Changes to a minibinder against the acetolactate synthase small subunit

Target, the acetolactate synthase small subunit from Staphylococcaceae: MRRTFRTKVMDKAGTLNRLTGIFVRRQFNIVTLSVTPTREEGISNITFVAEIPDSDVLRNLLRQLEKQINIIEVEDITDTNTYNRELVLVKLETPSNHQDLQNIIKPYDALVSVLKSEAPYTYLQASGPQYTMDNLLDDLSSYNIEQVSRTGSASLV

Starting design, a minibinder of 67 residues: GRFRIVAFVTIEDIDEDEQRRVTYEVIDAYLSLYSEHKNNPNASLTLDFDWDPKDKRLTVFLRFIKN

Folding the sequences together gives this model.
């Protein structure tokens, strides 16, 4: 199952690497990692998305993370009503019916933009909540998607 | 000083164990880079790893900004 973690850490040398090392030792796939400073010097926010096998493993993982000396806060925000955003870029084969593509992306309004549409490829930019980006990619699944790039979530609680 | 690193790298013919190893190595390297600049309130790091098991393809997006 895909879970989003938000952490606040005292970012001393090697702290971020040791945090991710917990995931590495368990061989969890890390999908996205984003790190930004906070207003407090030496304190950073790290948001990451990882594939976790099940709820029991997740609970044990959270307990392990909470025990780390330089972690101030750790939270699984996957199921919370969080404010989050993700940037997605899509490269797809240019459809013969341009109106059909426009009808598919229209419900997303300003969240989706066509960057370039020339044969043989059309490029889309999208930003929004991760679940909205998942829905967009599902809606586009009838097209021949050549490539997708995703940044992962930046999140606030 | 201001600088920006943005890279988009595709690795073909890579299996799941290899892509996981590459992912961990990239994370380790770029977290170390971020830590060298952590006292800059405008620094940020984003890494994205798109593993396609059917095509055995890993796509890595890297964005590191320091203003």

The site spanned a target helix, a neighboring strand and nearby loops. The binder's first helix lay over a largely hydrophobic surface that included target L16, I30, L33 and V35, with the target's polar Q27 and N29 at one end and D11 at the other. The binder's second strand paired with target V31, L33 and V35 through backbone hydrogen bonds. All structures and binding effects described here came from prediction, with none measured in a laboratory.

Variant 1. T59Y changed a threonine in the binder's third strand that had no steady target contact. The binder bearing T59Y was predicted to stick about as well as the starting design, and the change was not kept. The tyrosine found no lasting partner either, which probably explained why the added ring mattered so little.

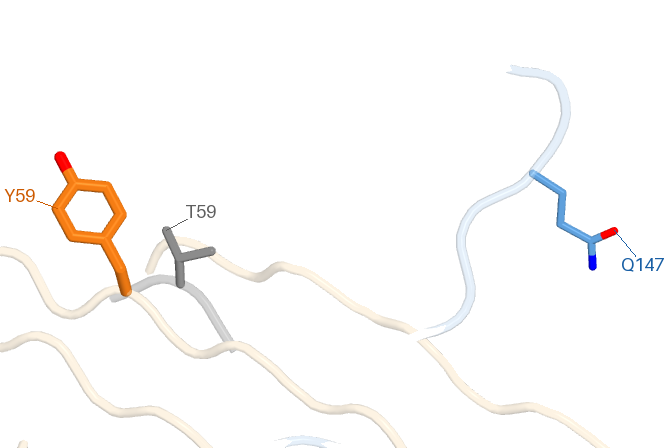
T59Y near target Q147, with the old side chain in gray, the new one in orange and the target in blue. These views use one predicted model apiece and draw its polar contacts as dashes; the text follows the consensus of the predictions, so the two can differ.

Variant 2. Y24S replaced a first-helix tyrosine that rested against target V24, Q27 and I30 and hydrogen-bonded to the backbone of target F28. Following Y24S, the modelled complex was far less stable. No reliable pose emerged. Serine retains a hydroxyl, but presumably could neither cover the same surface nor reach that backbone.

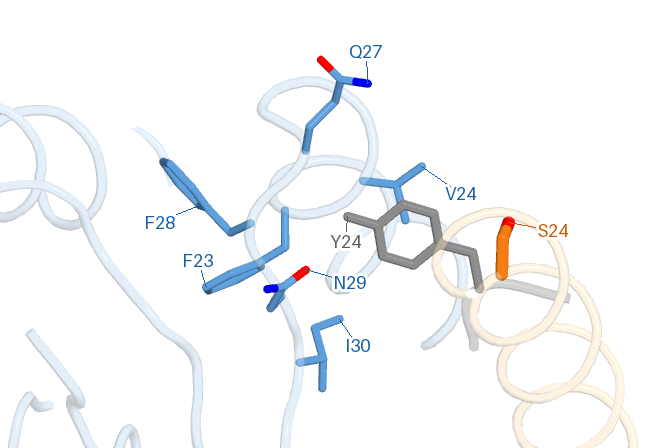
Y24S laid onto the earlier pose, with target F23, V24, Q27, F28 and I30.

Variant 3. Y30G, L31F and K38A came together. Binder Y30 had no steady contact, L31 lay against target L16, N17, T20 and L33, and loop residue K38 touched target D11 and hydrogen-bonded to its backbone. The computed binding call was much weakened relative to the starting design. The binder could not be placed with confidence. Glycine may have destabilized the first helix, but no single change could be blamed.

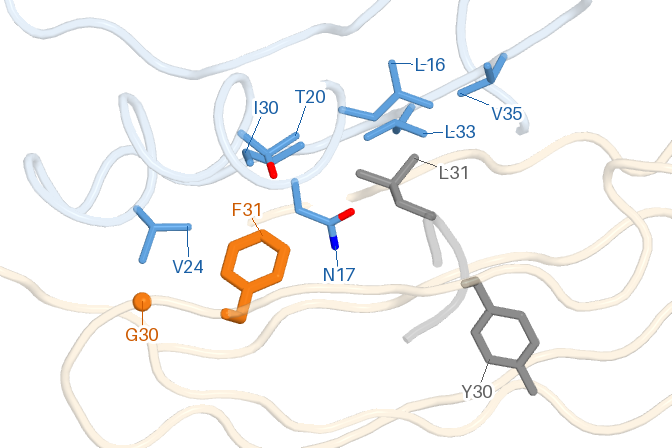
L31F and Y30G laid onto the earlier pose, with target L16, N17, T20 and L33.

Variant 4. D15S removed a negative charge from a binder loop position with no regular target partner. Put simply, the binder was expected to stick much as before, and D15S was set aside. The serine also stayed free of the target. Binder F61 and R63 newly met target P107 and D139, respectively, without evident benefit.

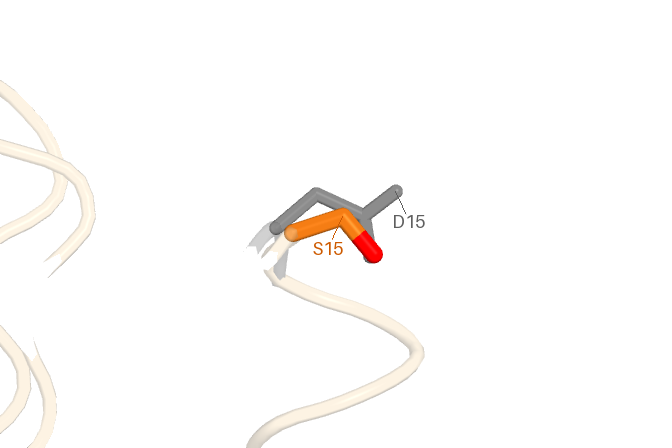
D15S, with the old binder laid onto the new pose and no target residue close enough to draw.

Variant 5. E16A, Q19A and L31F all fell in the first helix. Binder E16 had grazed target N29, Q19 had hydrogen-bonded to it, and L31 had sat against the patch around target L16 and L33. The combination seemed to diminish predicted affinity greatly. With no dependable pose, effects at target N29 could not be separated from those of the larger side chain at binder position 31.

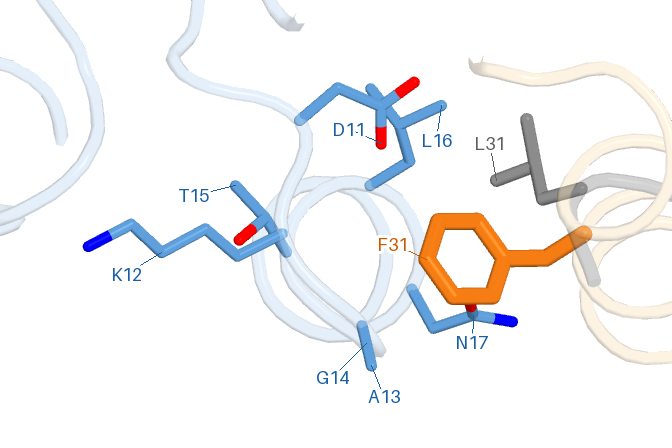
L31F laid onto the earlier pose, with target residues D11 through N17.

Variant 6. K38F put an aromatic ring in place of the loop lysine that engaged target D11. The binder bearing K38F was predicted to stick far worse than the starting design. The phenylalanine made no steady contact, the pose shifted, and binder Y34 lost its hydrogen bond to target S44. A bulky, rigid ring may have been hard to accommodate beside this polar target loop.

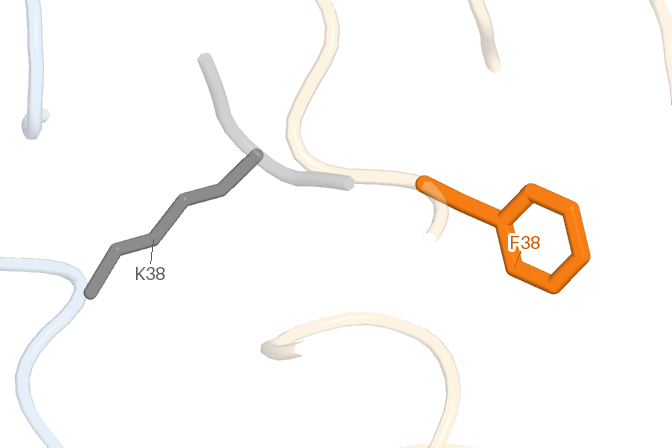
K38F, with the old binder laid onto the new pose and no target residue close enough to draw.

Variant 7. Y24A removed the ring that lay on target V24, Q27 and I30, along with its hydrogen bond to target F28. Following Y24A, the computed complex was less stable. Alanine reached only target V24. Binder D28 lost its backbone hydrogen bond to target N17, and binder L31 left target N17 and T20, although binder S35 gained a bond to target D11. Together with Y24S, this suggested that a small side chain could not anchor the helix here.

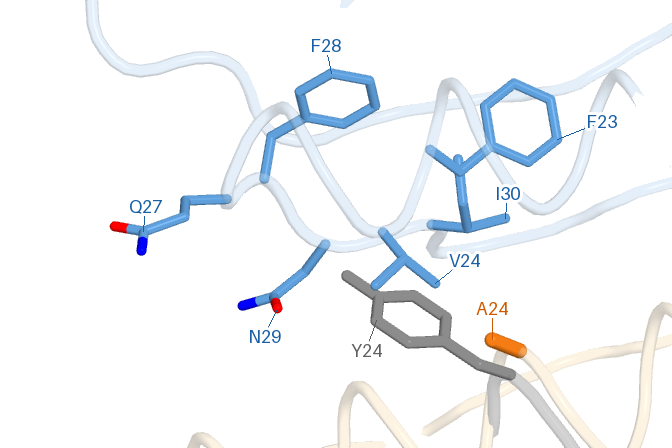
Y24A with target F23, V24, Q27, F28 and I30.

Variant 8. Q19A, this time alone, shortened the first-helix glutamine that hydrogen-bonded to target N29. The predicted binding call was essentially unchanged, and the starting design stayed. Alanine made no lasting contact. The lost bond appeared dispensable, perhaps because binder R20 also bonded to target N29.

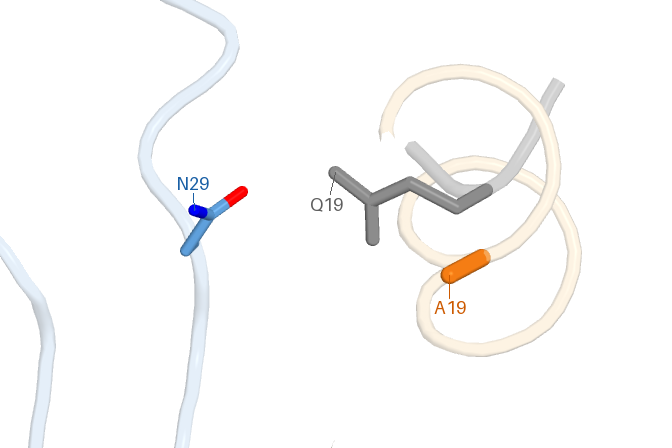
Q19A beside target N29.

Variant 9. E16L, Q19L and Y24S changed two binder neighbors of target N29 and the tyrosine lying on target V24, Q27 and I30. In short, they made the binder stick far less tightly in the prediction. Its placement was uncertain. Y24S alone had been very damaging and could have accounted for this, so little could be inferred about the leucines.

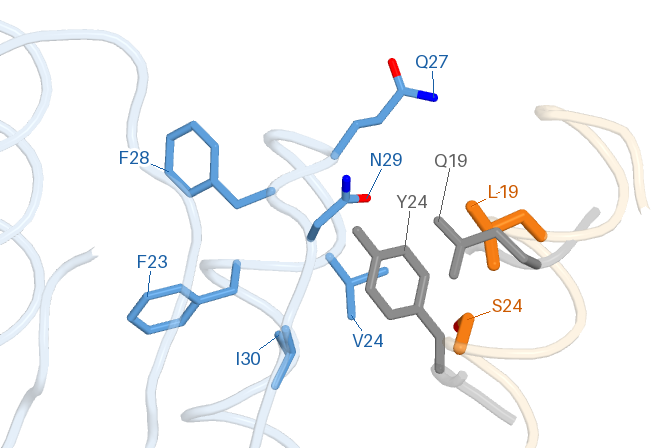
Y24S and Q19L laid onto the earlier pose, with target V24, Q27, N29 and I30.

Variant 10. D48P replaced a second-strand aspartate that hydrogen-bonded to target T32. The change seemed to lower modelled affinity. Proline lost that bond and leaned on target R150 and T151. Because proline restricts the backbone and lacks an amide hydrogen, it probably fitted poorly between binder L47 and F49, which both paired with the target strand.

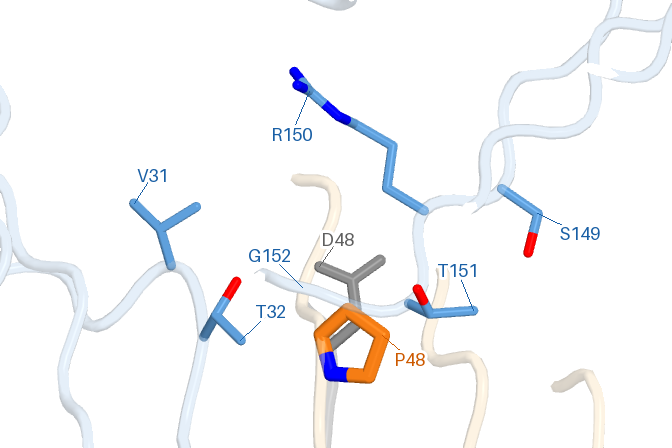
D48P with target V31, T32, R150 and T151.

Variant 11. K38A, N42G and L62T were combined. In the binder's loop, K38 had bonded to target D11 and N42 had brushed target P37, while L62 in the third strand had no steady contact. The binder bearing them was predicted to stick better than the starting design, and all three were carried forward. A38 only grazed target D11, and G42 and T62 had no regular partners. The contacts did not explain the gain, and no change could be credited alone.

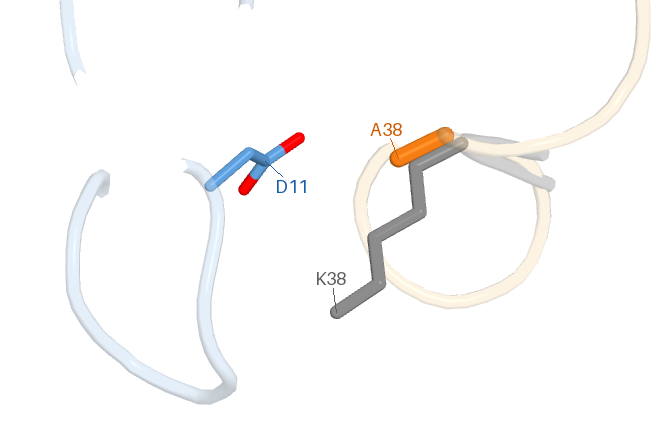
K38A beside target D11, with the old binder laid onto the new pose.

Variant 12. L31F alone enlarged the first-helix leucine that touched target L16, N17, T20 and L33. Following L31F, the predicted complex was far more stable than that of the best design so far, and the change was kept. The ring retained target L16, N17 and L33, left T20, and reached L19, V35 and I46, probably filling the hydrophobic space between helix and strand more completely. Binder R20 shifted its hydrogen bond on target Q27 away from the backbone and settled against target N29, and binder T23 met target I30. Binder I27 lost target T20, and binder D48 its bond to target T32. The losses in variants 3 and 5 thus likely reflected the accompanying changes or the different background.

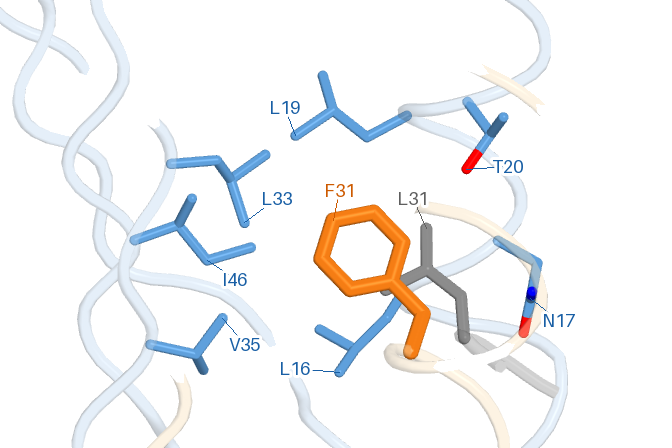
L31F among target L16, N17, L19, T20, L33, V35 and I46.

Variant 13. R4N, D28T and Y34I were made together. Binder R4, in the first strand, had no steady contact. In the helix, D28 hydrogen-bonded to target N17 and T20, and Y34 lay on target L16, V35 and S44, bonding to the last. The computed binding call was sharply weakened relative to the best design so far. N4 stayed free, T28 barely reached its partners, and I34 touched target V35 and P37. Losing hydrogen bonds on both sides of binder F31 was a plausible cause, though the changes were not separated.

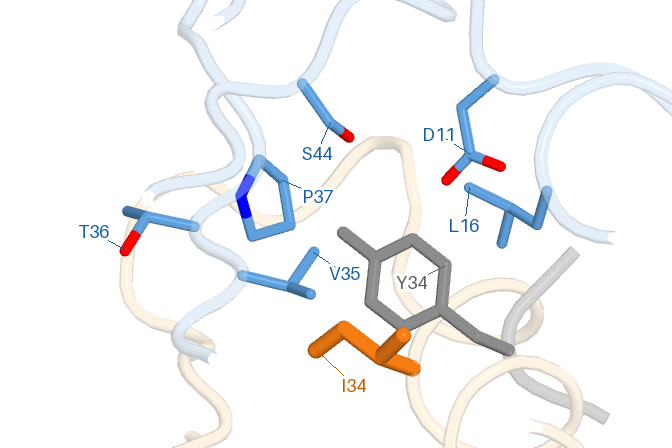
Y34I with target L16, V35, P37 and S44.

Variant 14. V6F, S35N and F61V changed two strand residues without steady target contact and a helix serine that touched target A13 and bonded to the backbone of target D11. Put simply, the binder was expected to stick much less tightly. N35 only skimmed target D11 through G14, and F6 and V61 found no partners. Binder I27 and F31 lost target F23 and N17, respectively. Asparagine may have fitted the target loop poorly, or the strand changes may have disturbed the binder's fold.

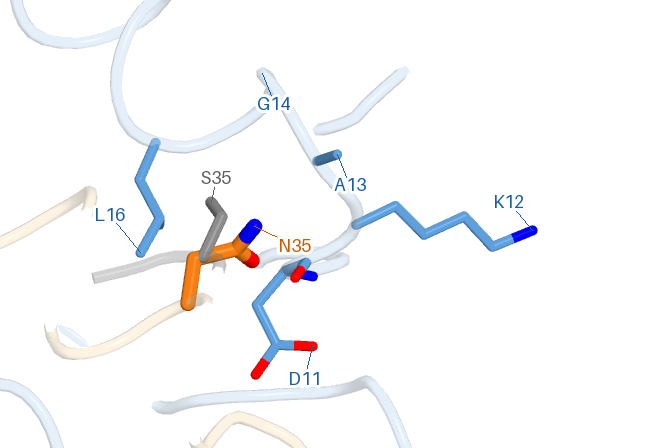
S35N with target D11, K12, A13, G14 and L16.

Variant 15. T23I replaced a first-helix threonine resting on target I30. It seemed to leave predicted affinity intact and was not adopted. The isoleucine only brushed target I30, while binder D48 gained contact with target T32 and binder E16 lost a hydrogen bond to target N29. Extra hydrophobic surface apparently offered little without a closer fit.

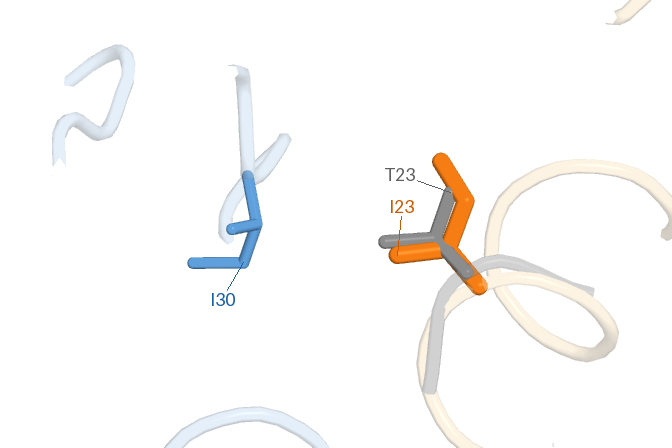
T23I beside target I30.

Variant 16. I11L, A29E and S35E were introduced together. Binder I11 in the first strand and A29 in the helix had no regular partners, whereas S35 engaged target D11 and A13. The binder bearing them was computed to stick far worse than the best design so far. L11 and E29 remained free, and E35 touched target A13 and L16 and bonded to the backbone of G14. Binder R20 and T23 lost contacts farther along the helix. Repulsion between binder E35 and target D11 was one possible, unisolated cause.

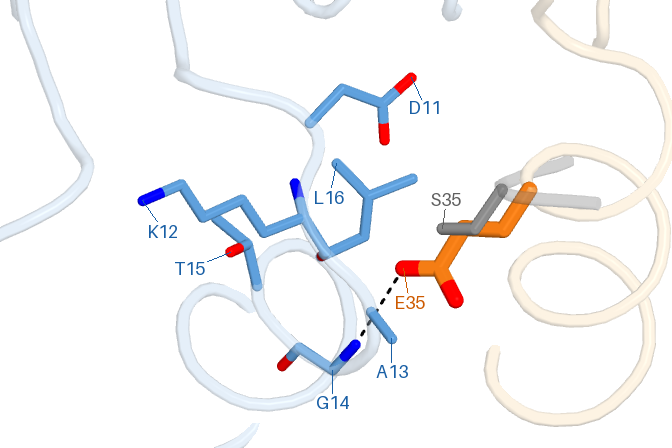
S35E with target residues D11 through L16.

Variant 17. I27H, D28Q and R63Q altered two adjacent helix residues and a third-strand arginine without steady contact. Binder I27 had nestled against target F23, I30 and L33, and binder D28 had bonded to target N17 and T20. Following these changes, the modelled complex was far less stable. No trustworthy pose was found. Polar histidine may have suited the hydrophobic patch badly, and the longer glutamine may have missed the aspartate's hydrogen bonds.

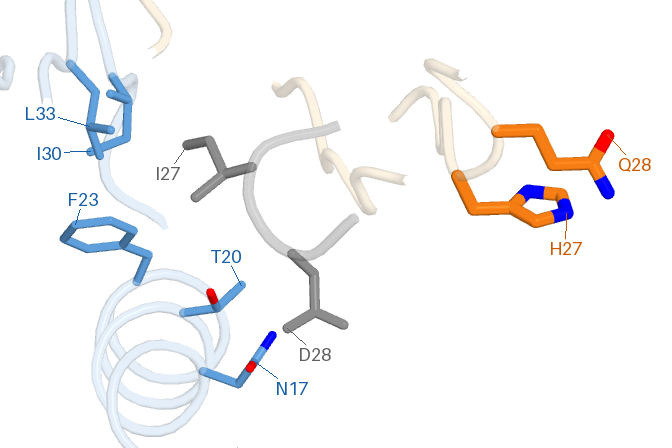
I27H and D28Q laid onto the earlier pose, with target N17, T20, F23, I30 and L33.

Variant 18. E16G, R20V and A38V affected both ends of the interface. Binder E16 had hydrogen-bonded to target N29, R20 had bonded to and lain against target Q27 and N29, and A38 had touched target D11. The predicted binding call was greatly weakened relative to the best design so far. The pose was unresolved. Glycine and valine cannot form side-chain hydrogen bonds and favor helices less than the residues they replaced, which may have mattered, though each change's share was unknown.

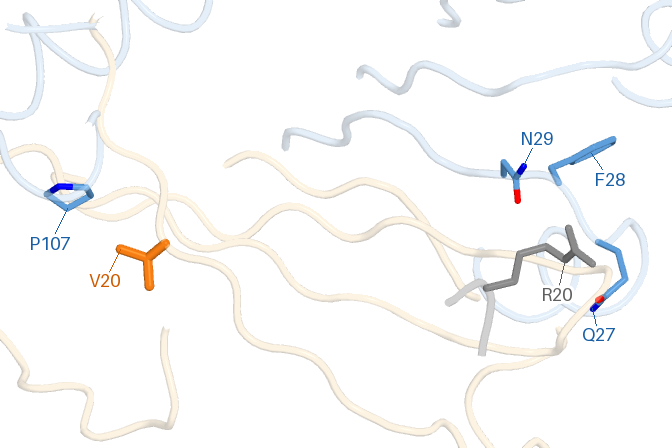
R20V laid onto the earlier pose, with target Q27, F28, N29 and P107.

The best design overall was variant 12, which carried L31F, K38A, N42G and L62T. Its interface was modelled with confidence, and it was predicted to bind far better than the starting design.

Final sequence: GRFRIVAFVTIEDIDEDEQRRVTYEVIDAYFSLYSEHANNPGASLTLDFDWDPKDKRLTVFTRFIKN

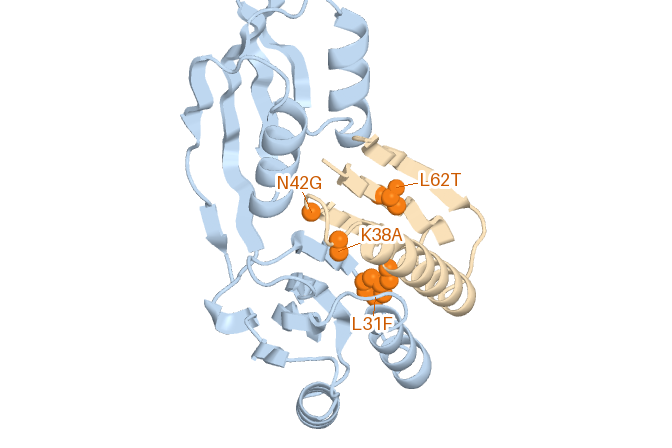
The whole final complex, with the target in pale blue, the binder in pale orange and the side chains that differ from the start as orange spheres.

The predictions favored a binder helix with a hydrophobic center. Phenylalanine at binder position 31, reaching target L19, V35 and I46, gave the clearest gain. Tyrosine at 24 supplied broad packing on target F23, V24 and Q27 plus hydrogen bonds to the target backbone. Between them, binder I27 covered target F23, I30 and L33. Alongside the helix, binder L45, L47 and F49 paired with the target strand through their backbones.

Around that center, the favored design kept hydrogen-bonding side chains: R20 for target Q27 and N29, D28 for target N17 and T20, Y34 for target S44, and a small S35 for the backbone of target D11. These four and I27 were only changed in combinations, so their individual importance was less certain. Single changes at binder positions 15, 19, 23 and 59 made little difference. The predictions argued against a small residue at 24, proline at 48 in the pairing strand, and phenylalanine at 38, where alanine was accommodated.